Designing a nanobody against a sugar isomerase

The target is a D-lyxose/D-mannose family sugar isomerase from Candidatus Anammoximicrobium sp.

Target sequence: MVDKAREAYFDMFRRFQYPISDKLQKEMWVLDFGLGDFAHVGMAGIIWLNRQDYKYFGHEIYLLPGQMIPEHSHLPTAKGAAKMESWQPRRGMIYTFGEGEPTPEFLDKIPASQRDIVKSRHCTPLGIDEVADLNRLTAWHFMVAGPAGALVTEYGTFHDMDGLRFSNPKAKL

Starting nanobody, numbered sequentially rather than by an antibody scheme: QVQLQESGGGLVQPGGSLRLSCAASGTVYSFKKVGWYRQAPGKERELVASIDIYLSTKYAESVEGRFTISRDNVKNTLYLQMNSLKPEDTAMYYCRDDTSDSWGQGTQVTVSS

Predicted complex (target, then binder):
């Protein structure tokens, strides 16, 4: 399971001509959020840095075609303020979902198992080199990769795992 | 469901170094939050170091600057580099995966001249 999942990401990286360094091979992590539906709800990623002292965070997000990061929010913790974040696809595209007027033409992009769970119903499609921000601290948000998958740079403030919450009560990091 | 196996313990002189390894087996995605704990005779088990998926680390004050936790996400292996070892570091060292609440069997570290 994990080896096939990792191979799928590396195949996507080759397709996108994304550099596959020794560090990426050693440090990339893969998650299914405990939901058992990896093909539709899951991700890979790598943390370049997460600085509590200077309060910034650098992360690459890797999503296979149609793959969703489940809806989540970041609360303040003893270590710092709620995380602020921005996303920039470097390859492929993503559907970003957040607060706002529902965009029903995009709801079918959400995996069926998650459609009745998510609170965020406003979708902004985001293409290569476009940047979107989390529009409010602590807001629910998520993303779904487009049909080719996505490689996404995440810029953010310090990320404390203790502040992470999922709207799906079965989801966990 | 997750099986953890520590290795790398042993007898070492004060000032010496050891590197502990913790290998995960079974069907597991990458570790989310994992750590090393230790228990000396007659004492409670205490956290030595932890690391989460976002690279946030914690160290016990008694080991900070001397021990370094790291992880290999391909092999699902956790490491503890232990430098400048002191007799007070003598203990059984355990690996723990916080998400599954799984513990390894332990590896003994003895620091003695």
């Amino acid at each position: 399971m994990v080896d096939k999942a990792r191979e799928a990401y590396f195949d996507m990286f080759r397709r996108f001509q994304y550099p596959i360094s020794d560090k990426l091979q050693k440090e990339m992590w893969v998650l299914d959020f405990g939901l058992g539906d990896f093909a539709h709800v899951g991700m890979a990623g790598i943390i370049w840095l997460n600085r509590q002292d200077y309060k910034y965070f650098g992360h690459e997000i890797y999503l296979l075609p149609g793959q969703m990061i489940p809806e989540h929010s970041h609360l303040p913790t003893a270590k710092g303020a709620a995380k602020m974040e921005s996303w920039q696809p470097r390859r492929g595209m993503i559907y970003t979902f957040g607060e706002g007027e529902p965009t029903p033409e995009f709801l079918d992009k959400i995996p069926a198992s998650q459609r009745d769970i998510v609170k965020s119903r406003h979708c902004t499609p985001l293409g290569i080199d476009e940047v979107a921000d989390l529009n409010r601290l602590t807001a629910w948000h998520f993303m779904v990769a487009g049909p080719a998958g996505a490689l996404v740079t995440e810029y953010g403030t310090f990320h404390d795992m203790d502040g992470l919450r999922f709207s799906n009560p079965k989801a966990k990091l | 469901q997750v099986q953890l196996q520590e290795s790398g313990g042993g007898l070492v002189q004060p000032g010496g170094s050891l590197r502990l390894s913790c290998a995960a087996s079974g069907t597991v995605y990458s570790f989310k939050k994992v750590g090393w704990y230790r228990q000396a005779p007659g004492k409670e088990r205490e956290l030595v170091a932890s690391i989460d998926i976002y690279l946030s680390t914690k160290y016990a004050e008694s080991v900070e600057g001397r021990f370094t936790i790291s992880r290999d996400n391909v092999k699902n292996t956790l490491y503890l580099q232990m430098n400048s070892l002191k007799p007070e570091d003598t203990a059984m060292y355990y690996c723990r995966d916080d998400t599954s609440d799984s513990w390894g069997q332990g590896t003994q570290v003895t620091v003695s001249s």

The structures and binding effects described here may be plausible, but all are computed, not measured.

1. What does Thr27→Ala/Tyr29→Ser/Ser30→His do in the nanobody's CDR1 loop? It is predicted to be harmful. Neither this candidate nor the starting design settles into a reliable position on the target, so no contacts can explain the difference. The starting design remains the incumbent, the best so far.

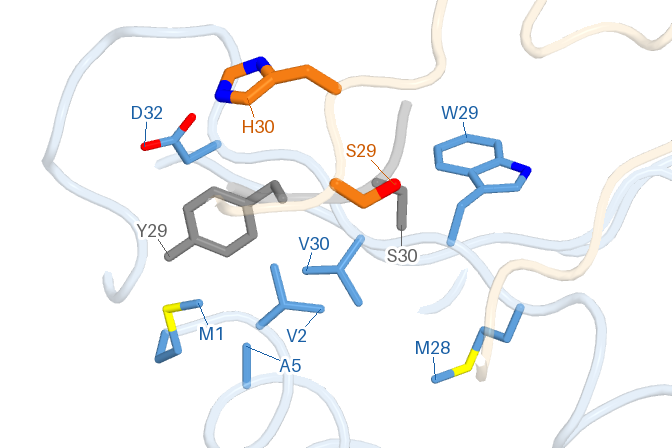
Tyr29→Ser/Ser30→His near target Met28, Trp29, Val30 and Asp32, with old side chains in gray, new ones in orange and target residues in blue. The close-ups each come from a single predicted structure, whose polar contacts are dashed; the discussion ignores those that don't recur across predictions.

2. How does Thr27→Ile/Tyr29→Gln/Lys33→Arg, also in CDR1, compare? This candidate is a poorer predicted binder than the starting design. Its placement on the target is likewise uncertain, which leaves the cause unknown, and the replacements are dropped.

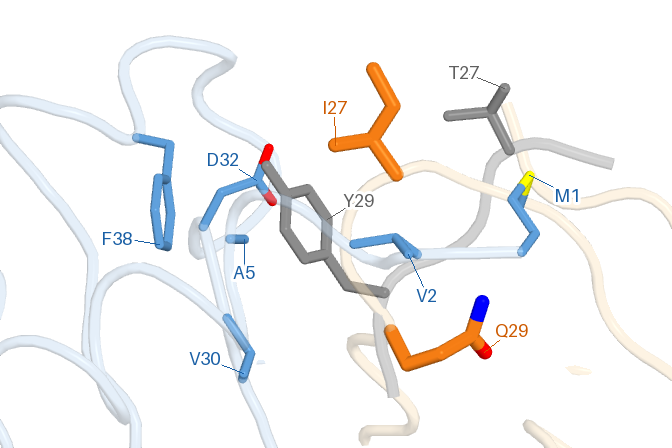
Thr27→Ile/Tyr29→Gln with target Val2, Val30, Asp32 and Phe38.

3. What about Tyr29→Phe/Ser56→Arg? The pair is predicted to be harmful. It removes a hydroxyl from CDR1 and adds a positive charge to CDR2, but there is still no dependable interface against which to judge either change.

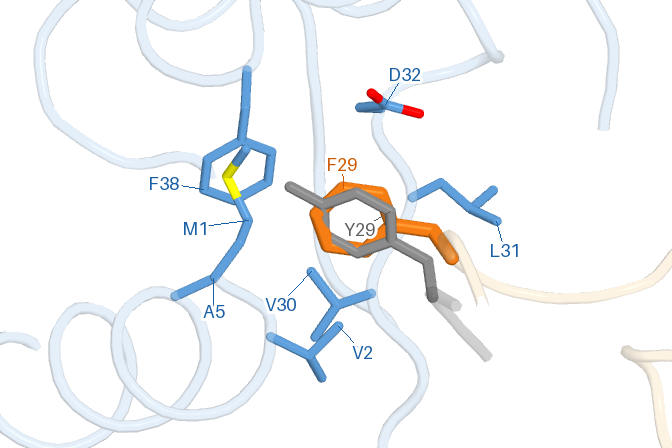
Tyr29→Phe with target Val30, Leu31, Asp32 and Phe38.

4. What happens with Lys32→Pro alone in CDR1? The result is a far better predicted binder, and it becomes the incumbent. The nanobody now has a well-defined position, with Pro32 resting against target Leu31 and Leu173. A compact nonpolar ring probably suits these leucines better than a long charged chain does. Proline also restricts the backbone and may hold the loop in a shape that fits the target.

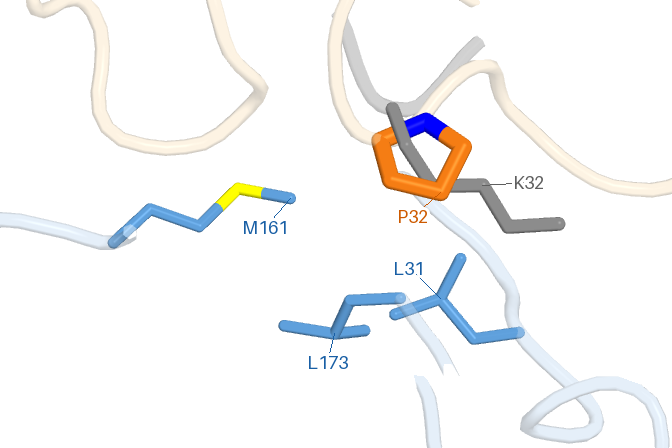
Lys32→Pro with target Leu31, Met161 and Leu173.

5. How does Tyr29→Glu fare in CDR1? It is predicted to be harmful, so Tyr29 stays. The tyrosine lies against target Val30, Leu31, Asp32 and Phe38. Glutamate gains hydrogen bonds to the target backbone at Asp32, Phe33 and Gly34, but gives up Val30 and Phe38 and brings its negative charge close to that of Asp32. The lost packing and the repulsion apparently outweigh the new bonds.

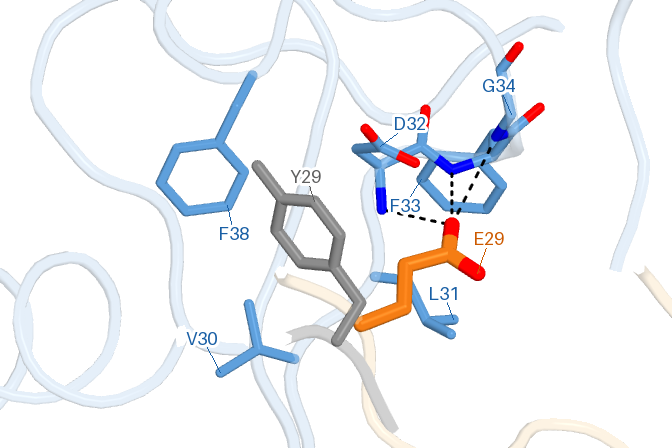
Tyr29→Glu with target Val30, Asp32, Phe33, Gly34 and Phe38.

6. What follows from Ser30→Asn/Tyr54→Phe, in CDR1 and CDR2? The pair is predicted to be helpful and is carried forward. Like the serine, Asn30 touches target Trp29 and hydrogen bonds to the backbone of target Val30 through both its backbone and its side chain. Like the tyrosine, Phe54 sits among target Ile47, Phe57, His159, Met161 and Leu173, with its backbone bonded to Asn50. These unchanged contacts do not explain the gain. The largely nonpolar pocket may prefer a ring without a hydroxyl, but neither replacement is tested alone.

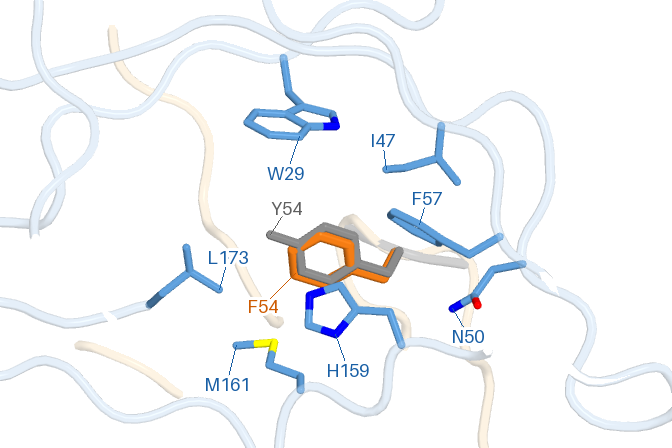
Tyr54→Phe with target Ile47, Phe57, His159, Met161 and Leu173.

7. What is the effect of Asn30→Trp/Phe54→Thr/Thr99→Lys, one replacement in each CDR? The candidate is a far poorer predicted binder and can no longer be placed reliably. Threonine is probably too small for the pocket that Phe54 fills, and tryptophan may crowd the backbone pairing with target Val30. In CDR3, lysine puts a positive charge where Thr99 touches target Lys172. Any of these could contribute.

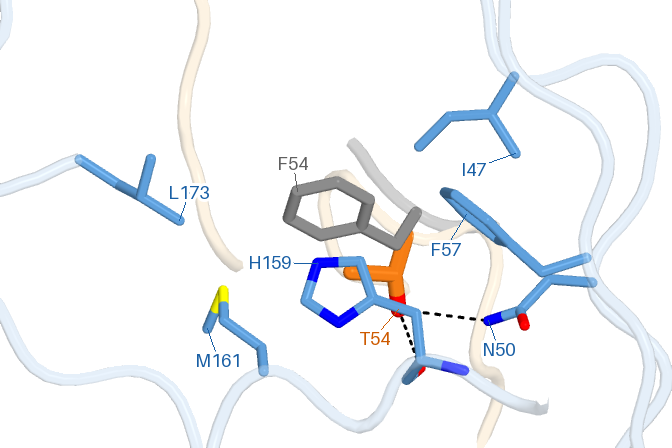
Phe54→Thr with target Ile47, Asn50, Phe57 and Met161.

8. And Tyr29→Phe/Phe54→Glu? This combination is predicted to be harmful. Phe29 keeps the tyrosine's partners. Glu54 forms a hydrogen bond to target His159 but loses Phe57, Leu173 and the backbone bond to Asn50. Elsewhere, the binder's Leu55 parts from target Ile47, and its Asn73 from target Glu27. A charge in the mostly hydrophobic pocket seems the likelier cause, although the replacements are not separated.

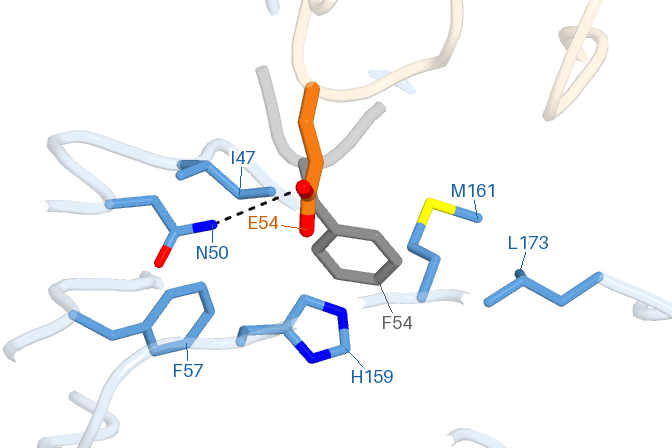
Phe54→Glu with target Asn50, Phe57, His159 and Leu173.

9. Where does Asn30→Val/Ile53→Phe/Leu55→Ser lead? It gives a much poorer predicted binder, with no trustworthy arrangement on the target. In the incumbent's CDR2, Ile53 leans on target Trp29 and Leu31, and Leu55 on target Ile47 and Leu49. Phenylalanine may be too bulky for the first site, while serine offers little nonpolar surface to the second. Valine also cannot make the side-chain hydrogen bond of Asn30. Their shares in the loss are unknown.

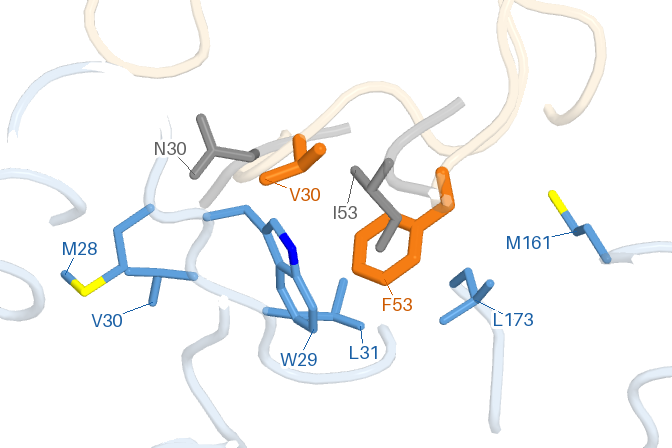
Asn30→Val/Ile53→Phe with target Trp29, Val30 and Leu31.

10. What comes of Val28→Phe/Tyr29→Asp/Phe54→His? The set is predicted to be very harmful, and the modelled complex becomes uncertain. The binder's Val28 only grazes target Asp3, whereas Tyr29 and Phe54 are both well packed. Plausibly, aspartate is repelled by target Asp32 and histidine is too polar for the pocket, though no reliable contacts confirm this.

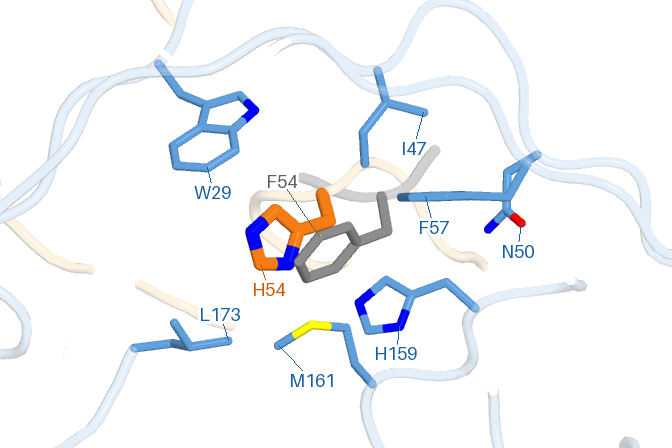
Phe54→His with target Ile47, Phe57, His159 and Met161.

11. How does the design respond to Val28→Lys/Leu55→Arg/Ser56→Asn? It becomes a better predicted binder and the new incumbent. Arg55 keeps the leucine's contact with target Ile47, loses Leu49, and adds a salt bridge to Glu27 and a hydrogen bond to the Trp48 backbone, despite lying near the positive Lys23. Ser56 only brushes target Lys79, while Asn56 bonds to the backbone of target His159. Lys28 stays peripheral, and the binder's Asn73 stops packing against target Glu27. The new polar links in CDR2 are a likely, but not isolated, source of the gain.

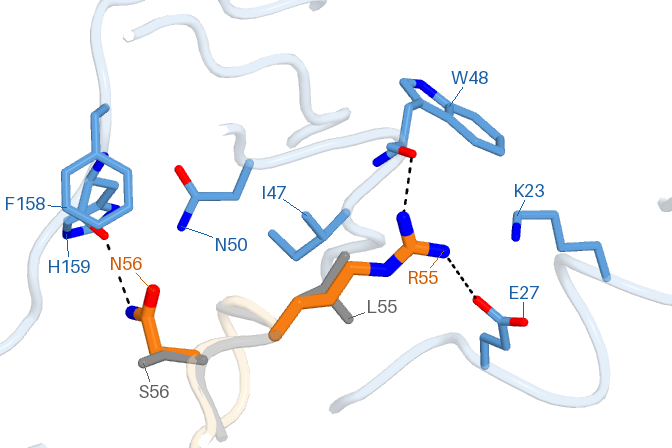
Leu55→Arg/Ser56→Asn with target Lys23, Glu27, Ile47, Trp48 and His159.

12. What does Pro32→Arg/Asp52→Pro/Phe54→Tyr bring? It is predicted to be strongly harmful, leaving the nanobody without a settled position. Tyr54 fits the pocket in an earlier incumbent, so suspicion falls mainly on the other replacements. Arginine returns a long positive chain to the site beside target Leu31 and Leu173, much like the original lysine. Proline may distort CDR2 where Asp52 meets target Met161.

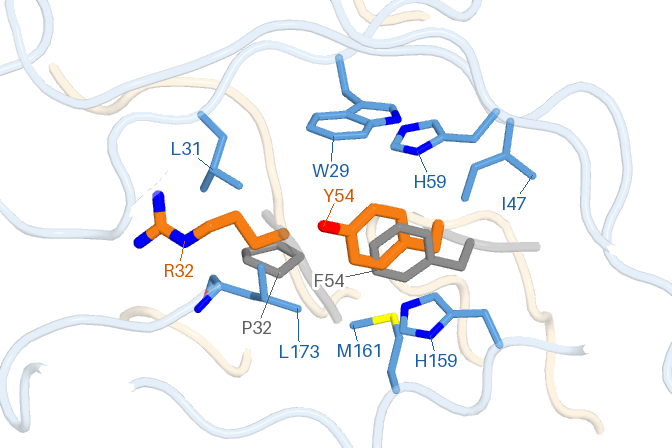
Pro32→Arg/Phe54→Tyr with target Leu31, Ile47, Met161 and Leu173.

13. How about Asn30→Ser/Thr99→Tyr/Asp101→Gly, in CDR1 and CDR3? A far poorer predicted binder results. Ser30 preserves the asparagine's contacts. Thr99 touches target Lys172 and Leu173, while Tyr99 trades Leu173 for packing and a hydrogen bond at Gly34. Position 101 has no lasting contact in either form. The binder's Asn56 gains target Phe158, and its Tyr29 loses target Ala5. These modest shifts do not explain so large a drop, though glycine might loosen CDR3.

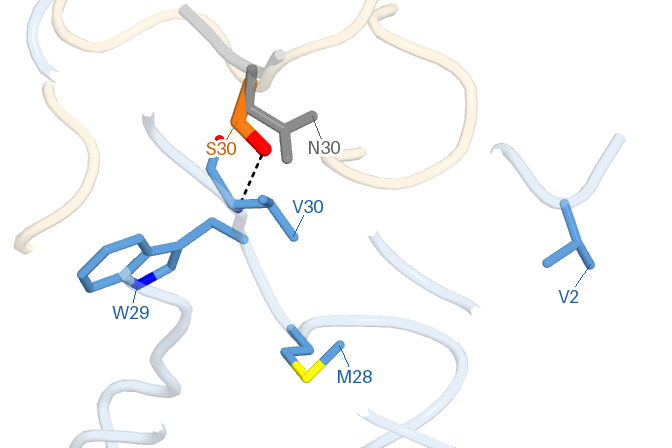
Asn30→Ser with target Met28, Trp29 and Val30.

14. What changes with Tyr29→Asp/Asp52→Asn? The pair is predicted to be very harmful. Asn52 still meets target Met161, but Asp29 merely skims target Val2 and Val30 in place of the tyrosine's broad packing. The binder also loses the backbone pairing of Asn30 with target Val30, the salt bridge of Lys33 with target Asp162, and the bond from Arg55 to target Trp48. New bonds from Asn56 and Val74 to the target backbone do not appear to compensate. Removing the large side chain at position 29 may shift the whole interface.

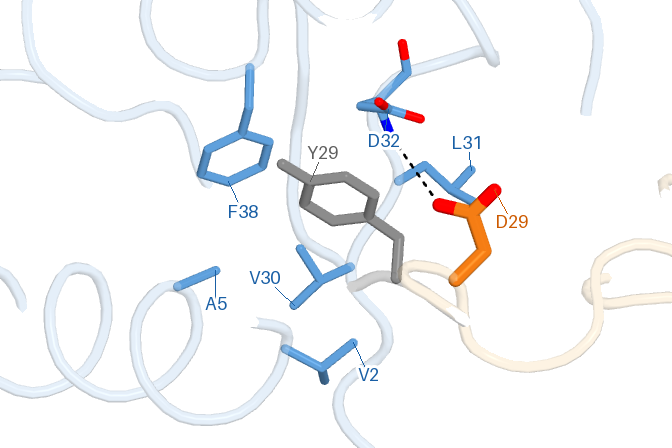
Tyr29→Asp with target Val2, Val30, Asp32 and Phe38.

15. What does Tyr29→Met/Phe31→Ile/Lys33→Ala do in CDR1? It is predicted to be helpful, and this candidate takes over as incumbent. Met29 loses target Ala5 but still covers Val30, Leu31, Asp32 and Phe38, suggesting that this patch does not require a ring. Neither Phe31 nor Ile31 makes a lasting target contact. Ala33 gives up the lysine's salt bridge to target Asp162 and most of its contact with Met161. The contacts therefore do not account for the improvement, and no single replacement can be credited.

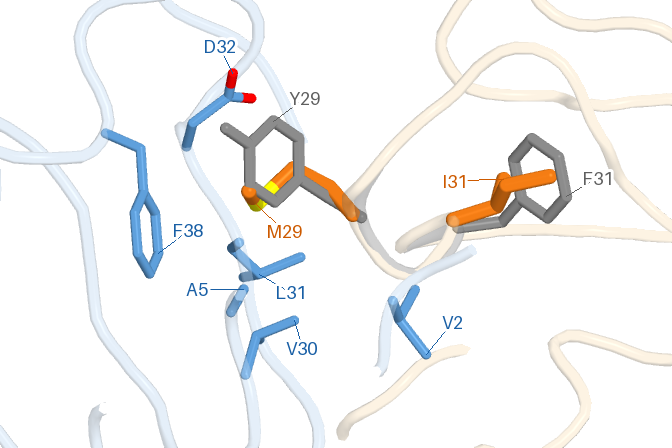
Tyr29→Met/Phe31→Ile with target Val30, Leu31, Asp32 and Phe38.

16. How does Pro32→Gln/Phe54→Gly turn out? The candidate is a much poorer predicted binder. Gln32 still reaches target Leu31 and Leu173, but Gly54 leaves the pocket nearly empty, with only faint contact to Ile47 and Met161. Hydrogen bonds from Ile53 to target Trp29 and from Arg55 to target Ile47 also disappear. Losing the ring probably matters most, though both replacements could make their loops more flexible.

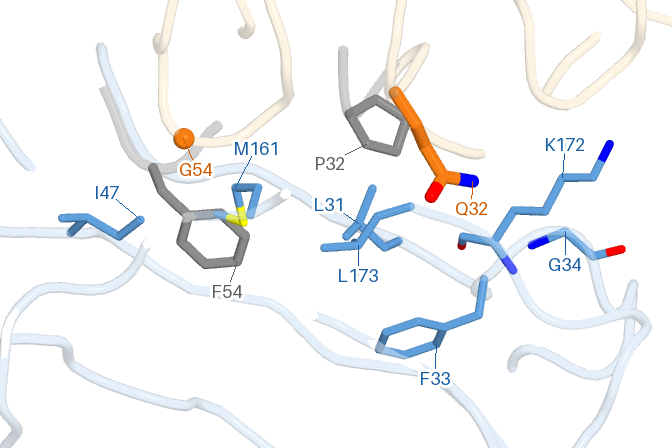
Pro32→Gln/Phe54→Gly with target Leu31, Ile47, Met161 and Leu173.

17. What results from Asn56→Asp alone in CDR2? It is predicted to be very harmful, and Asn56 is kept. Asparagine hydrogen bonds to target Asn50 and the His159 backbone, whereas aspartate hardly reaches Asn50. Nearby, Ile53 loses its bond to target Trp29, and Phe54 loses target Asn50 and Leu173. Since the two side chains are almost the same size, the likely cause is the exchange of a hydrogen bond donor for a negative charge.

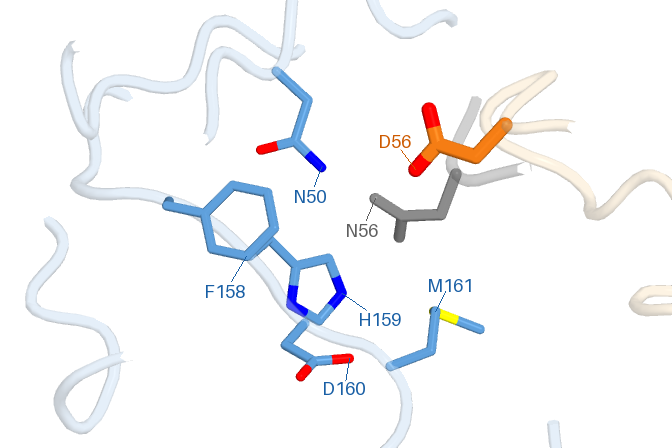
Asn56→Asp with target Asn50, Phe158, His159 and Asp160.

The best design overall is candidate 15, a far better predicted binder than the start, with a confidently modelled interface. It carries Val28→Lys/Tyr29→Met/Ser30→Asn/Phe31→Ile/Lys32→Pro/Lys33→Ala/Tyr54→Phe/Leu55→Arg/Ser56→Asn.

Its sequence: QVQLQESGGGLVQPGGSLRLSCAASGTKMNIPAVGWYRQAPGKERELVASIDIFRNTKYAESVEGRFTISRDNVKNTLYLQMNSLKPEDTAMYYCRDDTSDSWGQGTQVTVSS

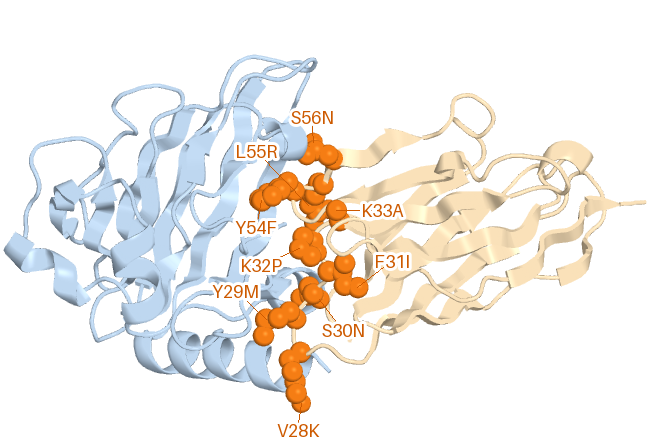
The whole final complex, with the target in pale blue, the binder in pale orange and side chains that differ from the start as orange spheres.

What does this target want from a binder? The predictions favor an interface carried mainly by CDR1 and CDR2. In CDR1, they favor proline at position 32 against target Leu31 and Leu173, the only gain traced to a single replacement. Position 29 suits a large uncharged side chain, such as methionine or tyrosine, that reaches target Val30 and Phe38. Position 30 suits a small polar residue that bonds to the backbone of target Val30.

In CDR2, they favor Ile53 against target Trp29 and Leu31, and Phe54 in the pocket formed by target Ile47, Phe57, His159, Met161 and Leu173. Beside these sit Arg55, paired with target Glu27, and a neutral amide at position 56 for target Asn50 and His159. The binder's Thr99 in CDR3 and its framework residues Asn73 and Val74 add supporting contacts.

The predictions argue against negative charge at positions 29 and 56, each shown by a single replacement. Less directly, from combined replacements, they also disfavor small or polar residues in place of Phe54 and a return to a long positive side chain at position 32.